A nanobody against methylmalonyl-CoA epimerase

A lysine on one of the target's helices made a good landmark for this site, because the starting nanobody surrounded it with aromatic, aliphatic, amide and acidic side chains. The target was methylmalonyl-CoA epimerase from Bacteroidota. All the structures we will look at were computed, so please take every change in binding as a prediction and never as a measurement.

The target sequence: MHHIEHIGIAVKSLAASQPLFETLLNTNCYKTETVEGEGVNTAFFKVGETKVELLQSIHEDGVIGKFILNKGEGIHHIAFAVENLREEIARLKAAGFRILNEEPKAGADNKWVCFLHPKDTNSVLVELCEERK

The starting nanobody: QVQLQESGGGLVQAGGSLRLSCAASGSTDILAFYGWYRQAPGKLRELVAAISDDGNTNYADSVKGRFTISRDNAKNTVYLQMNSLKAEDTAVYYCNADNLIPRLSKDYWGQGTQVTVSS

This is the structural model for those sequences.
């Protein structure tokens, strides 16, 4: 594992939360993106090597909408950057972690992504991501 | 990977009660959201009640105080207790479950069970 690549934060409204995080982090959002496949609008901040991603659901019954209904606003997932995703998957499987998608999937920001089973990581949704070459 | 099967629907007189069940099978330990939706003819499907994996519940205003959602983890079953039924509760009721993991899978739906409330 190299570093924390990003933290995804579920918010009710980007209009409300984006200015709040701009003040908190003393930096502007550098990119916004609509991720149609996930039904979210995303605002991106860079803090050192790590990104903070604010996630607003486009539809109330989308992933982030349901998350907020269950648990309120807050951290949805943590993503770790890895050099070789398939090697990390093999290592973690051997250590007893369940991998939800053993075949890496295309993710945001030109990444290959895999997710761990959250029951194996204290109910924290963990993403592993690799740069697509 | 997850299958949902509803049961307990039927014909009931106004003021009566029904209990719906939704049995889940397959990879159920990944599920984080459980919901009951309903769709009346000519209307959009609407959320009726939801329960989280840690037991938090939410209800539509139209059913609050009359309907209760609950979960039996040992049986992997979600229930909707419907009391004081009204004609406007007539609809097909669908069970929904979701792992809330971006990009991996769609949410899961049962085939629905008909609830008809007669006056």
């Amino acid at each position: 594992m190299h570093h924390i690549e990003h933290i995804g934060i579920a918010v009710k409204s980007l209009a409300a939360s984006q200015p709040l995080f701009e003040t908190l982090l003393n930096t502007n959002c550098y990119k916004t993106e609509t991720v149609e496949g996930e039904g979210v609008n995303t605002a991106f901040f860079k803090v050192g090597e790590t990104k903070v991603e604010l996630l607003q659901s486009i539809h109330e019954d989308g992933v982030i909408g349901k998350f907020i209904l269950n648990k309120g606003e807050g951290i949805h997932h943590i993503a770790f950057a890895v050099e070789n995703l398939r090697e990390e998957i093999a290592r973690l499987k051997a250590a007893g972690f369940r991998i939800l998608n053993e075949e890496p999937k295309a993710g945001a920001d030109n990444k290959w992504v895999c997710f761990l089973h959250p029951k194996d990581t204290n109910s924290v949704l963990v993403e592993l991501c690799e740069e697509r070459k | 990977q997850v299958q949902l099967q509803e049961s307990g629907g039927g014909l009931v007189q106004a003021g009566g009660s029904l209990r719906l069940s939704c049995a889940a099978s397959g990879s159920t330990d990944i599920l984080a959201f459980y919901g009951w939706y309903r769709q009346a003819p000519g209307k959009l499907r609407e959320l009726v009640a939801a329960i989280s994996d840690d037991g938090n519940t939410n209800y539509a205003d139209s059913v609050k105080g009359r309907f209760t959602i609950s979960r039996d983890n040992a049986k992997n079953t979600v229930y909707l207790q419907m009391n004081s039924l009204k004609a406007e509760d007539t609809a097909v009721y669908y069970c929904n479950a979701d792992n809330l993991i971006p990009r991996l899978s769609k949410d899961y739906w049962g085939q629905g069970t008909q609830v008809t409330v007669s006056s």

Residues are numbered sequentially along each chain, with no antibody numbering scheme. Our landmark was the target's Lys66, which shared its helical stretch with Val63, Phe67, Leu69 and Asn70. The binder's CDR1 and CDR2 met this stretch, and CDR1 also reached the target's Arg98 and His117. CDR3 ran from Lys66 across to the strands bearing the target's His76 and Phe115. At each step, a script made one mutation in the baseline, meaning the best design up to that point.

1. We began in CDR3 with R103Y, and computed binding went up. The binder's Arg103 had formed a salt bridge with the target's Glu38 and rested against Gly107 and Ala108. Tyrosine gave up the salt bridge but stayed beside those residues, and it spread onto the target's Lys105, Val113 and Phe115. Its side chain hydrogen-bonded to the backbone of Ala108, while its own backbone kept a bond to the target's Lys105 and added one to Glu38. A ring with a polar tip apparently suited this partly hydrophobic surface better than a flexible charge did. Tyr103 entered the baseline.

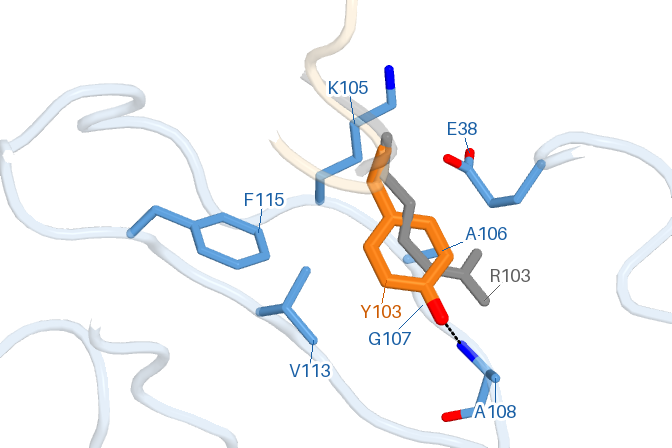
R103Y, with the old side chain in gray, the new one in orange and target residues in blue, including Glu38, Ala108, Val113 and Phe115. In every panel, a dashed line is a polar contact in that particular model; the discussion ignores those that don't recur across predictions.

2. N58L, in CDR2, was predicted to impair binding. The binder's Asn58 had touched the target's Leu69, and leucine did the same. Elsewhere, the binder's Phe33 and Tyr103 picked up contacts with the target's Asn70 and Val35, respectively. Putting one leucine beside another sounds attractive, but it brought no benefit here, and the contacts did not explain the decline. Asn58 stayed.

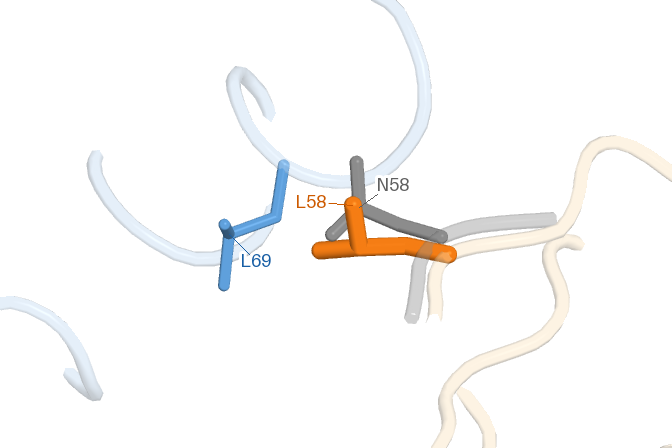
N58L beside the target's Leu69.

3. With F33L, in CDR1, the modelled interface deteriorated sharply. The binder's Phe33 had lain across the target's Lys66 and Leu69, whereas leucine touched Lys66 and Asn70 and no longer reached Leu69. The binder's Ala32 and Ser52 both let go of Asn70, and its Asp29 lost a backbone hydrogen bond to the target's Lys119. A broad ring can cover a lysine's hydrocarbon stem and a nearby leucine together, which the smaller side chain seemed unable to do. The baseline kept Phe33.

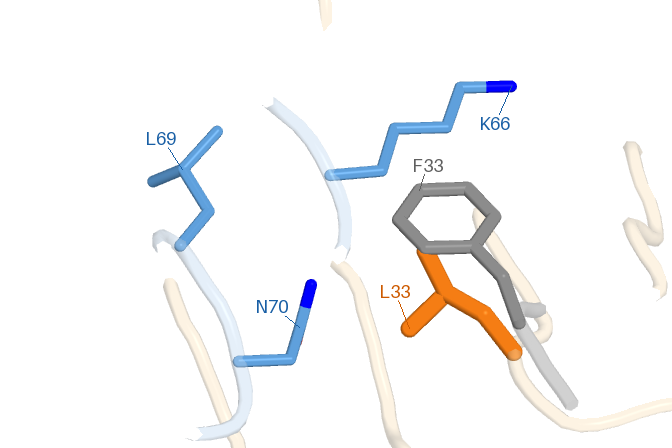
F33L with the target's Lys66, Leu69 and Asn70.

4. F33Y left computed binding about where it was. Tyrosine preserved the contacts with the target's Lys66 and Leu69 and added Asn70, although the backbone hydrogen bond from the binder's Ala32 to Asn70 disappeared. That bond had also gone with leucine, so its loss alone was unlikely to account for the previous result. Keeping an aromatic ring against Leu69 looked more important. With no clear gain, the mutation was not carried forward.

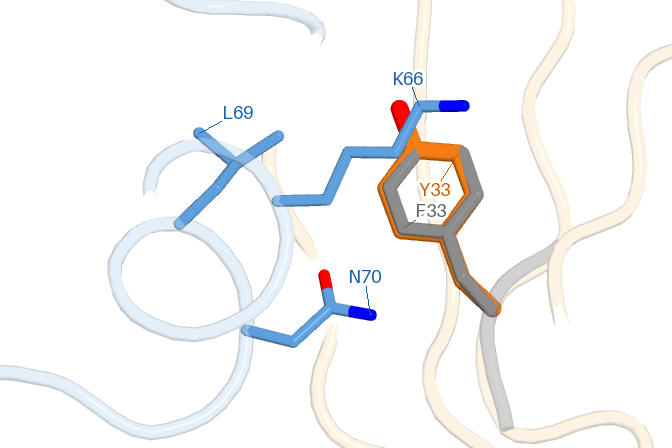
F33Y with the target's Lys66, Leu69 and Asn70.

5. F33P made the nanobody far less likely to bind, by the model. The complex could not be placed with confidence, so there were no new contacts to interpret. Proline removed the aromatic ring that had covered the target's Lys66 and Leu69, and it also restricts the backbone and lacks an amide hydrogen. Any of these changes could have unsettled CDR1, and the mutation was discarded.

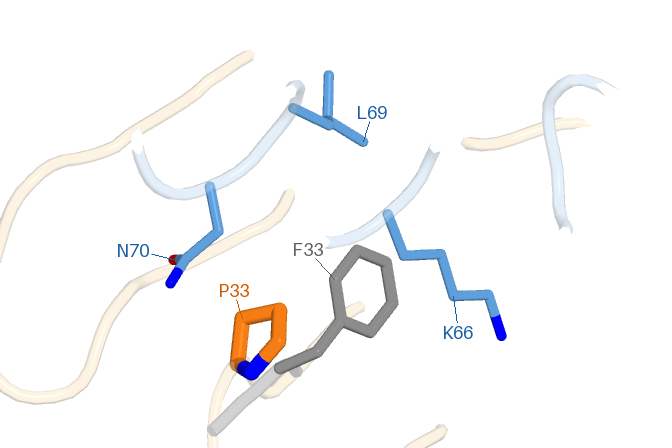
F33P with the target's Lys66, Leu69 and Asn70.

6. A50E, in CDR2, was predicted to bind much worse. The binder's Ala50 had only grazed the target's Asn70, and with glutamate the model offered no dependable arrangement of the two proteins. A longer, charged side chain may have found neither room nor a partner there, though we cannot tell without a reliable structure. Making little contact did not make this position free to change, and alanine remained.

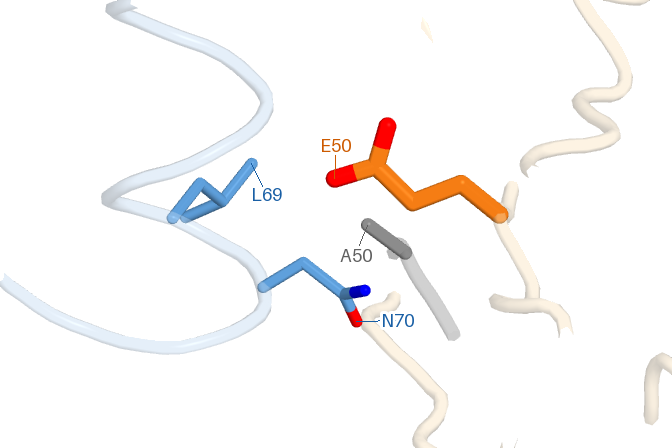
A50E near the target's Leu69 and Asn70.

7. Computed binding went down with S52T, also in CDR2. Serine and threonine both sat against the target's Asn70, but with threonine the binder's Ala32 lost its backbone hydrogen bond to that residue. The extra methyl group may have crowded the spot where the two loops met the helix. Since F33Y had shed the same bond with no clear penalty, the bond was probably not the whole story. Ser52 was retained.

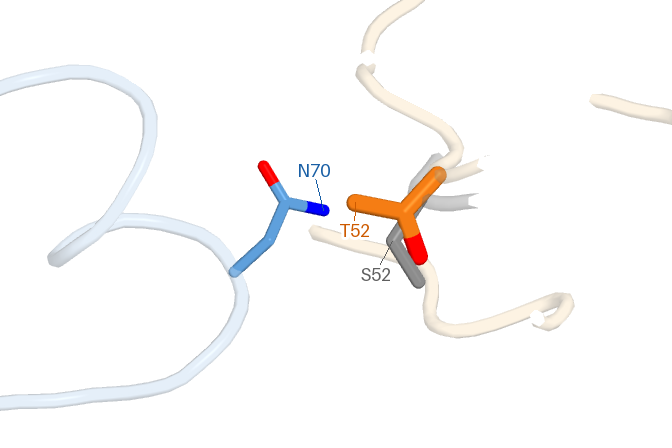
S52T beside the target's Asn70.

8. Back in CDR3, P102I was predicted to improve binding. The binder's Pro102 had touched the target's His76 and Phe115. Isoleucine kept His76, left Phe115 and reached Glu38, Val40 and Leu55. Its neighbors adjusted too: the binder's Tyr103 met the target's Val35, and Ser105 gained a hydrogen bond to Glu38. Against that, the binder's Leu100 left the target's Val63, and Ile101 left the target's Leu100. The branched side chain probably filled the hydrophobic patch at Val40 and Leu55 better, and releasing proline's backbone constraint may have helped. Ile102 joined Tyr103 in the baseline.

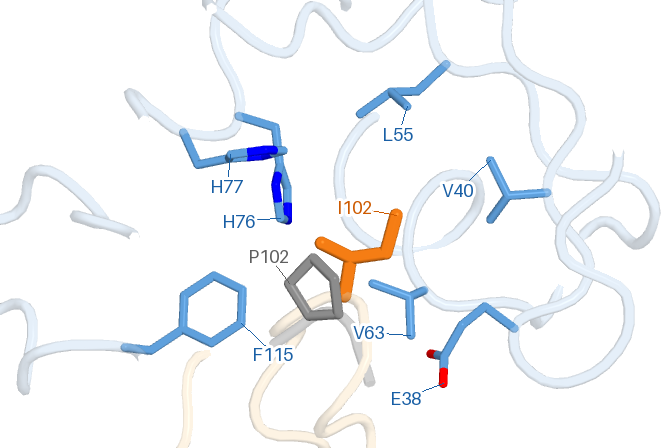
P102I among target residues including Glu38, Val40, Leu55, His76 and Phe115.

9. The modelled interface improved with D98A, in CDR3. The binder's Asp98 had pressed against our landmark, the target's Lys66, and formed a salt bridge with it, while alanine scarcely reached it. The contacts alone therefore did not explain the gain. Lys66 still had the binder's Asn96 and Asp107 as polar partners, so perhaps a second acid cost more to strip of water than it returned. Ala98 became part of the baseline.

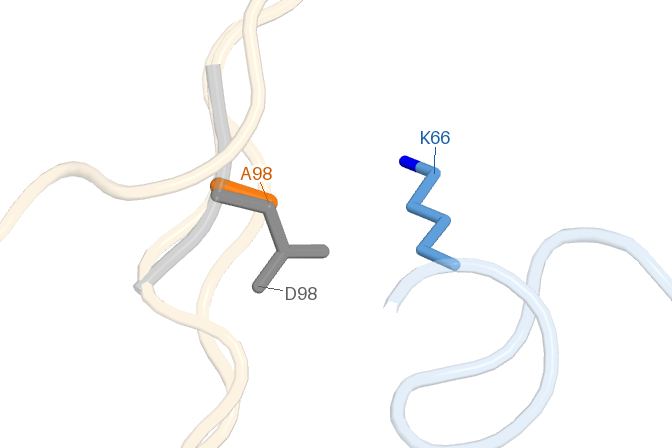
D98A beside the target's Lys66.

10. N58Y made little difference to predicted binding. Tyrosine touched the target's Leu69 just as the binder's Asn58 had, and the larger ring found no additional partner. Asparagine and tyrosine can both hydrogen-bond, whereas the leucine tried earlier cannot. That hinted at a preference for some polarity at this CDR2 position, but the contacts did not establish it. The baseline was unchanged.

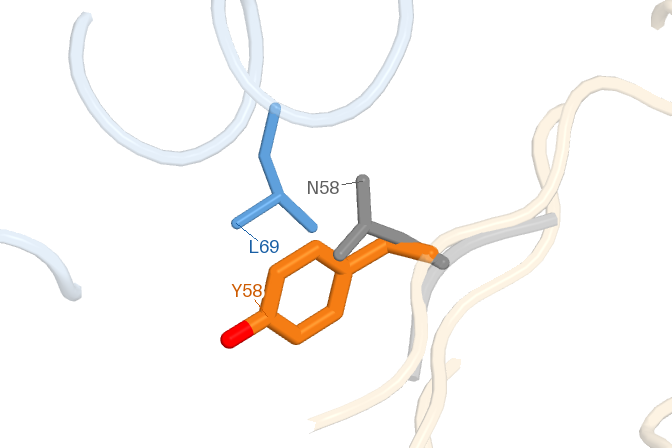
N58Y beside the target's Leu69.

11. After I30V, in CDR1, computed binding held roughly steady. The binder's Ile30 had rested on the target's Leu100, His117 and Pro118. Valine, shorter by one carbon, kept only His117, and the binder's Asp29 made additional contact with that histidine. The isoleucine's longer reach thus seemed to contribute little, but trimming it offered no advantage either, and Ile30 stayed.

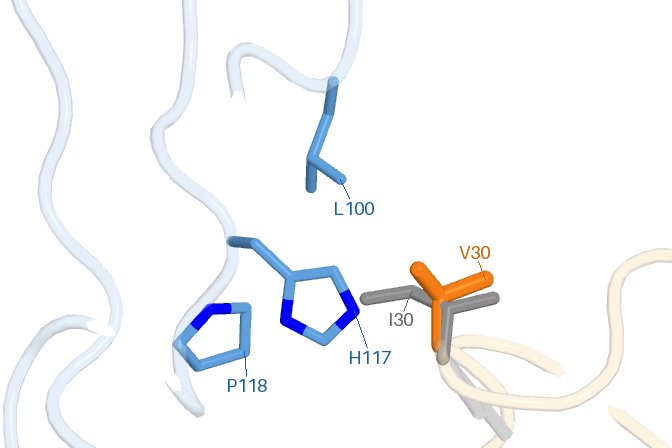
I30V with the target's Leu100, His117 and Pro118.

12. F33L, now made in the baseline carrying Ile102 and Ala98, was predicted to bind worse. As before, leucine kept the target's Lys66 and exchanged Leu69 for Asn70, and the binder's Ala32 lost its bond to Asn70. The penalty was milder than in step 3, and this time the binder's Asp29 and Ser52 held their contacts. The revised CDR3 may have cushioned the change, but the ring was still preferred and Phe33 remained.

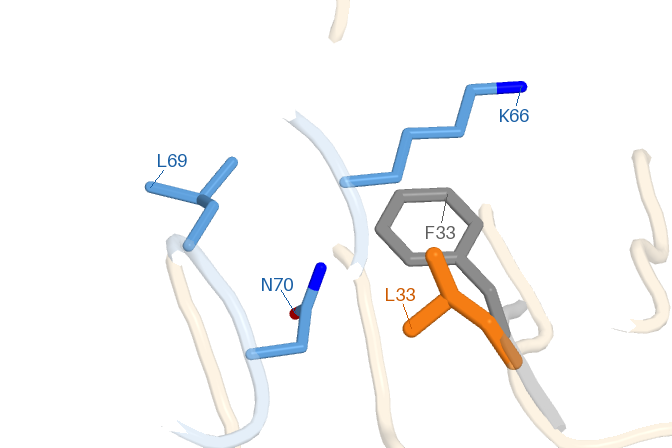
F33L with the target's Lys66, Leu69 and Asn70.

13. S105K, in CDR3, lowered computed binding. The binder's Ser105 had hydrogen-bonded to the target's Glu38 and touched Val63. Lysine kept Val63 but bonded to the backbone of the target's Asp61 instead, forming no salt bridge with either acid. The binder's Ile102 and Tyr103 gained contacts with Phe115 and Glu38, respectively, without making up the difference. A short hydroxyl side chain seemed better placed for Glu38 than a long positive one, and serine was kept.

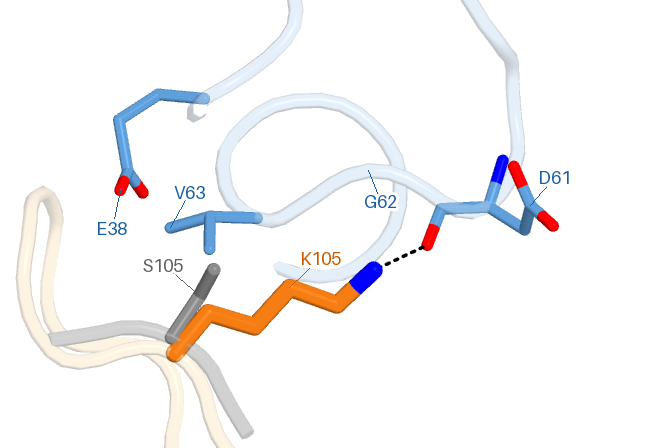
S105K near the target's Glu38, Asp61 and Val63.

14. With D29Q, in CDR1, the nanobody was about as likely to bind as before, by the model. The binder's Asp29 had made a salt bridge with the target's Arg98, a hydrogen bond to His117 and a backbone hydrogen bond to Lys119. Glutamine made only a hydrogen bond to Lys119. Water competes strongly for polar groups at the edge of an interface, which may be why losing the charge pair mattered so little. The baseline retained Asp29.

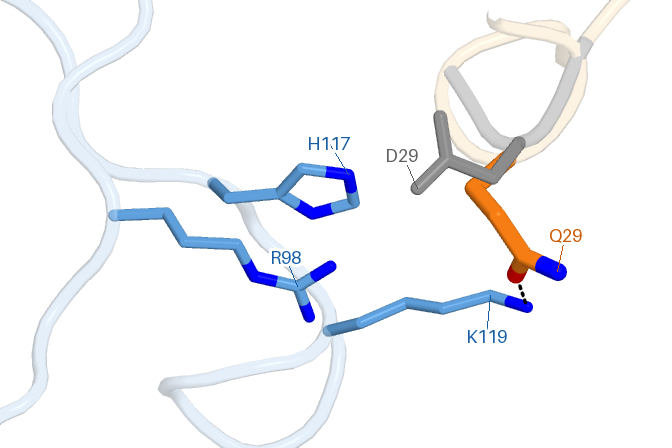
D29Q with the target's Arg98, His117 and Lys119.

15. I102P put proline back into CDR3, and computed binding fell steeply. The side chain returned to the target's His76 and Phe115, abandoning Glu38, Val40 and Leu55. The binder's Tyr103 lost Val35, and its Ser105 lost both Glu38 and Val63. The binder's Leu100, Ile101 and Tyr103 recovered some earlier contacts, but evidently too little to compensate. This reversal supported the idea that isoleucine both filled the hydrophobic patch and helped seat the loop. Ile102 stayed.

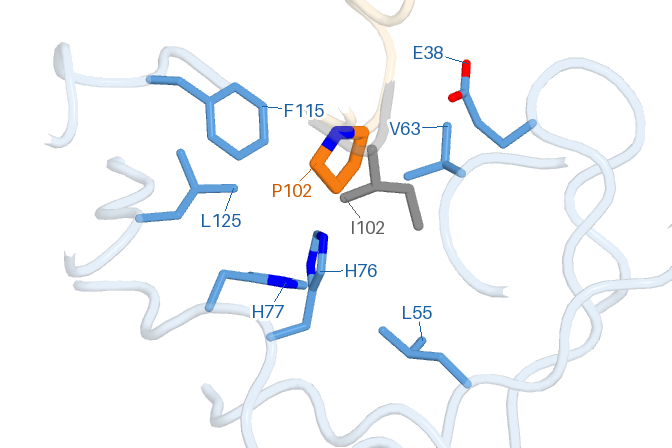
I102P among target residues including Glu38, Leu55, His76 and Phe115.

16. I101W, next door in CDR3, was predicted to impair binding severely. The binder's Ile101 had nestled against the target's Phe115 and Leu125. Tryptophan kept Leu125 but left Phe115 for the target's Leu100 and Pro118. Meanwhile, the binder's Ile30 lost the target's Leu100 and His117, and Asp29 lost its hydrogen bond to His117. The bulky ring appeared to intrude on space used by CDR1. Since similar CDR1 contacts had been lost harmlessly in steps 11 and 14, poor fit of the ring itself probably contributed. The mutation was dropped.

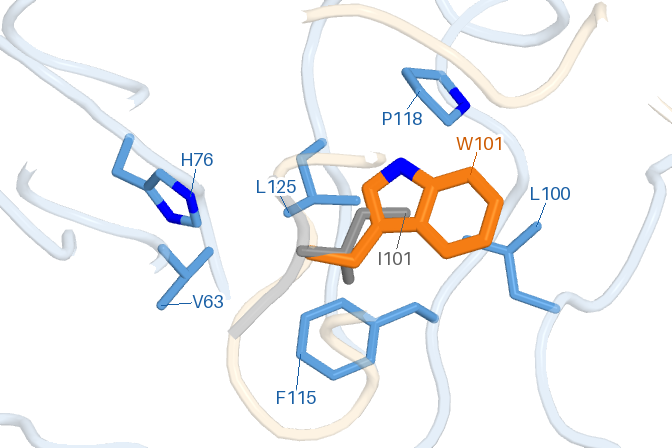
I101W among target residues including Leu100, Phe115, Pro118 and Leu125.

17. Y103R restored the original arginine in CDR3, and the modelled interface deteriorated. The salt bridge with the target's Glu38 returned, and the contact with Phe115 survived. However, tyrosine's contacts with Val35, Gly107, Ala108 and Val113 were gone, along with its hydrogen bond to the Ala108 backbone. The binder's Ser105 also lost its bond to Glu38, while its Tyr37 gained a contact with the target's Asp61. As in step 1, broad coverage by a ring seemed worth more than the charge pair, so Tyr103 was kept.

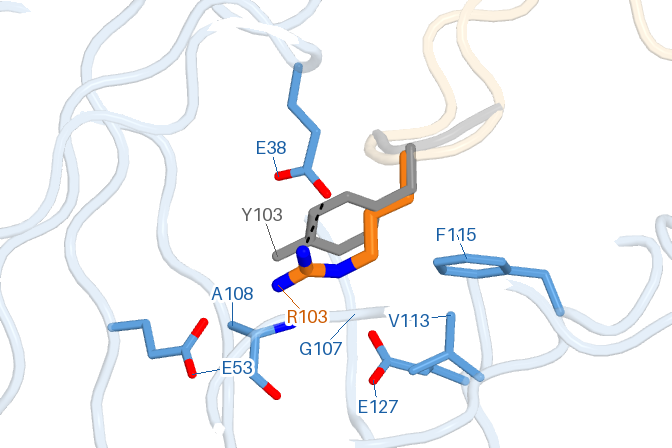
Y103R among target residues including Glu38, Ala108, Val113 and Phe115.

The best design overall was the baseline reached at step 9, carrying D98A, P102I and R103Y, all in CDR3. It was predicted to bind far better than the starting nanobody. Its interface was modelled with confidence and also included a salt bridge from the binder's framework residue Arg45 to the target's Asp61.

The final sequence: QVQLQESGGGLVQAGGSLRLSCAASGSTDILAFYGWYRQAPGKLRELVAAISDDGNTNYADSVKGRFTISRDNAKNTVYLQMNSLKAEDTAVYYCNAANLIIYLSKDYWGQGTQVTVSS

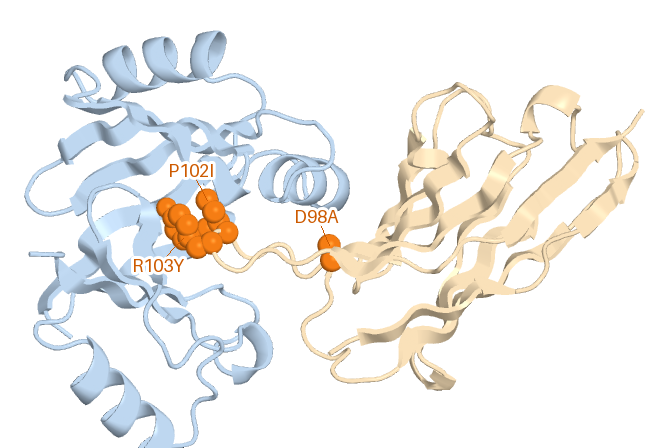
The whole final complex, with the target in pale blue, the binder in pale orange and the side chains that differ from the start as orange spheres.

So what does this target want from a binder? The predictions favored a largely hydrophobic CDR3 shaped to its strands. That meant a compact aliphatic residue at binder position 101 against Phe115 and Leu125, isoleucine at 102 reaching Val40 and Leu55, and tyrosine at 103 covering Val113 and Phe115 while bonding to the Ala108 backbone. Serine at 105 supplied a short polar link to Glu38. The binder's Leu100 and Leu104 also lay in the interface, but were never varied.

On the helical side, the predictions favored an aromatic ring at binder position 33 across Lys66 and Leu69, small residues at 50 and 52, and alanine over aspartate at 98, leaving Asn96 and Asp107 to pair with Lys66. Binder positions 29 and 30 tolerated the modest changes tried, and 58 accepted tyrosine but not leucine.

The choices to avoid, by the model, were proline at binder position 33 or 102, leucine at 33, glutamate at 50, extra bulk at 52 or 101, and a long positive side chain at 103 or 105. Where a salt bridge was removed, predicted binding held or improved, so on this surface a well-fitting side chain looked a better bet than another charge pair.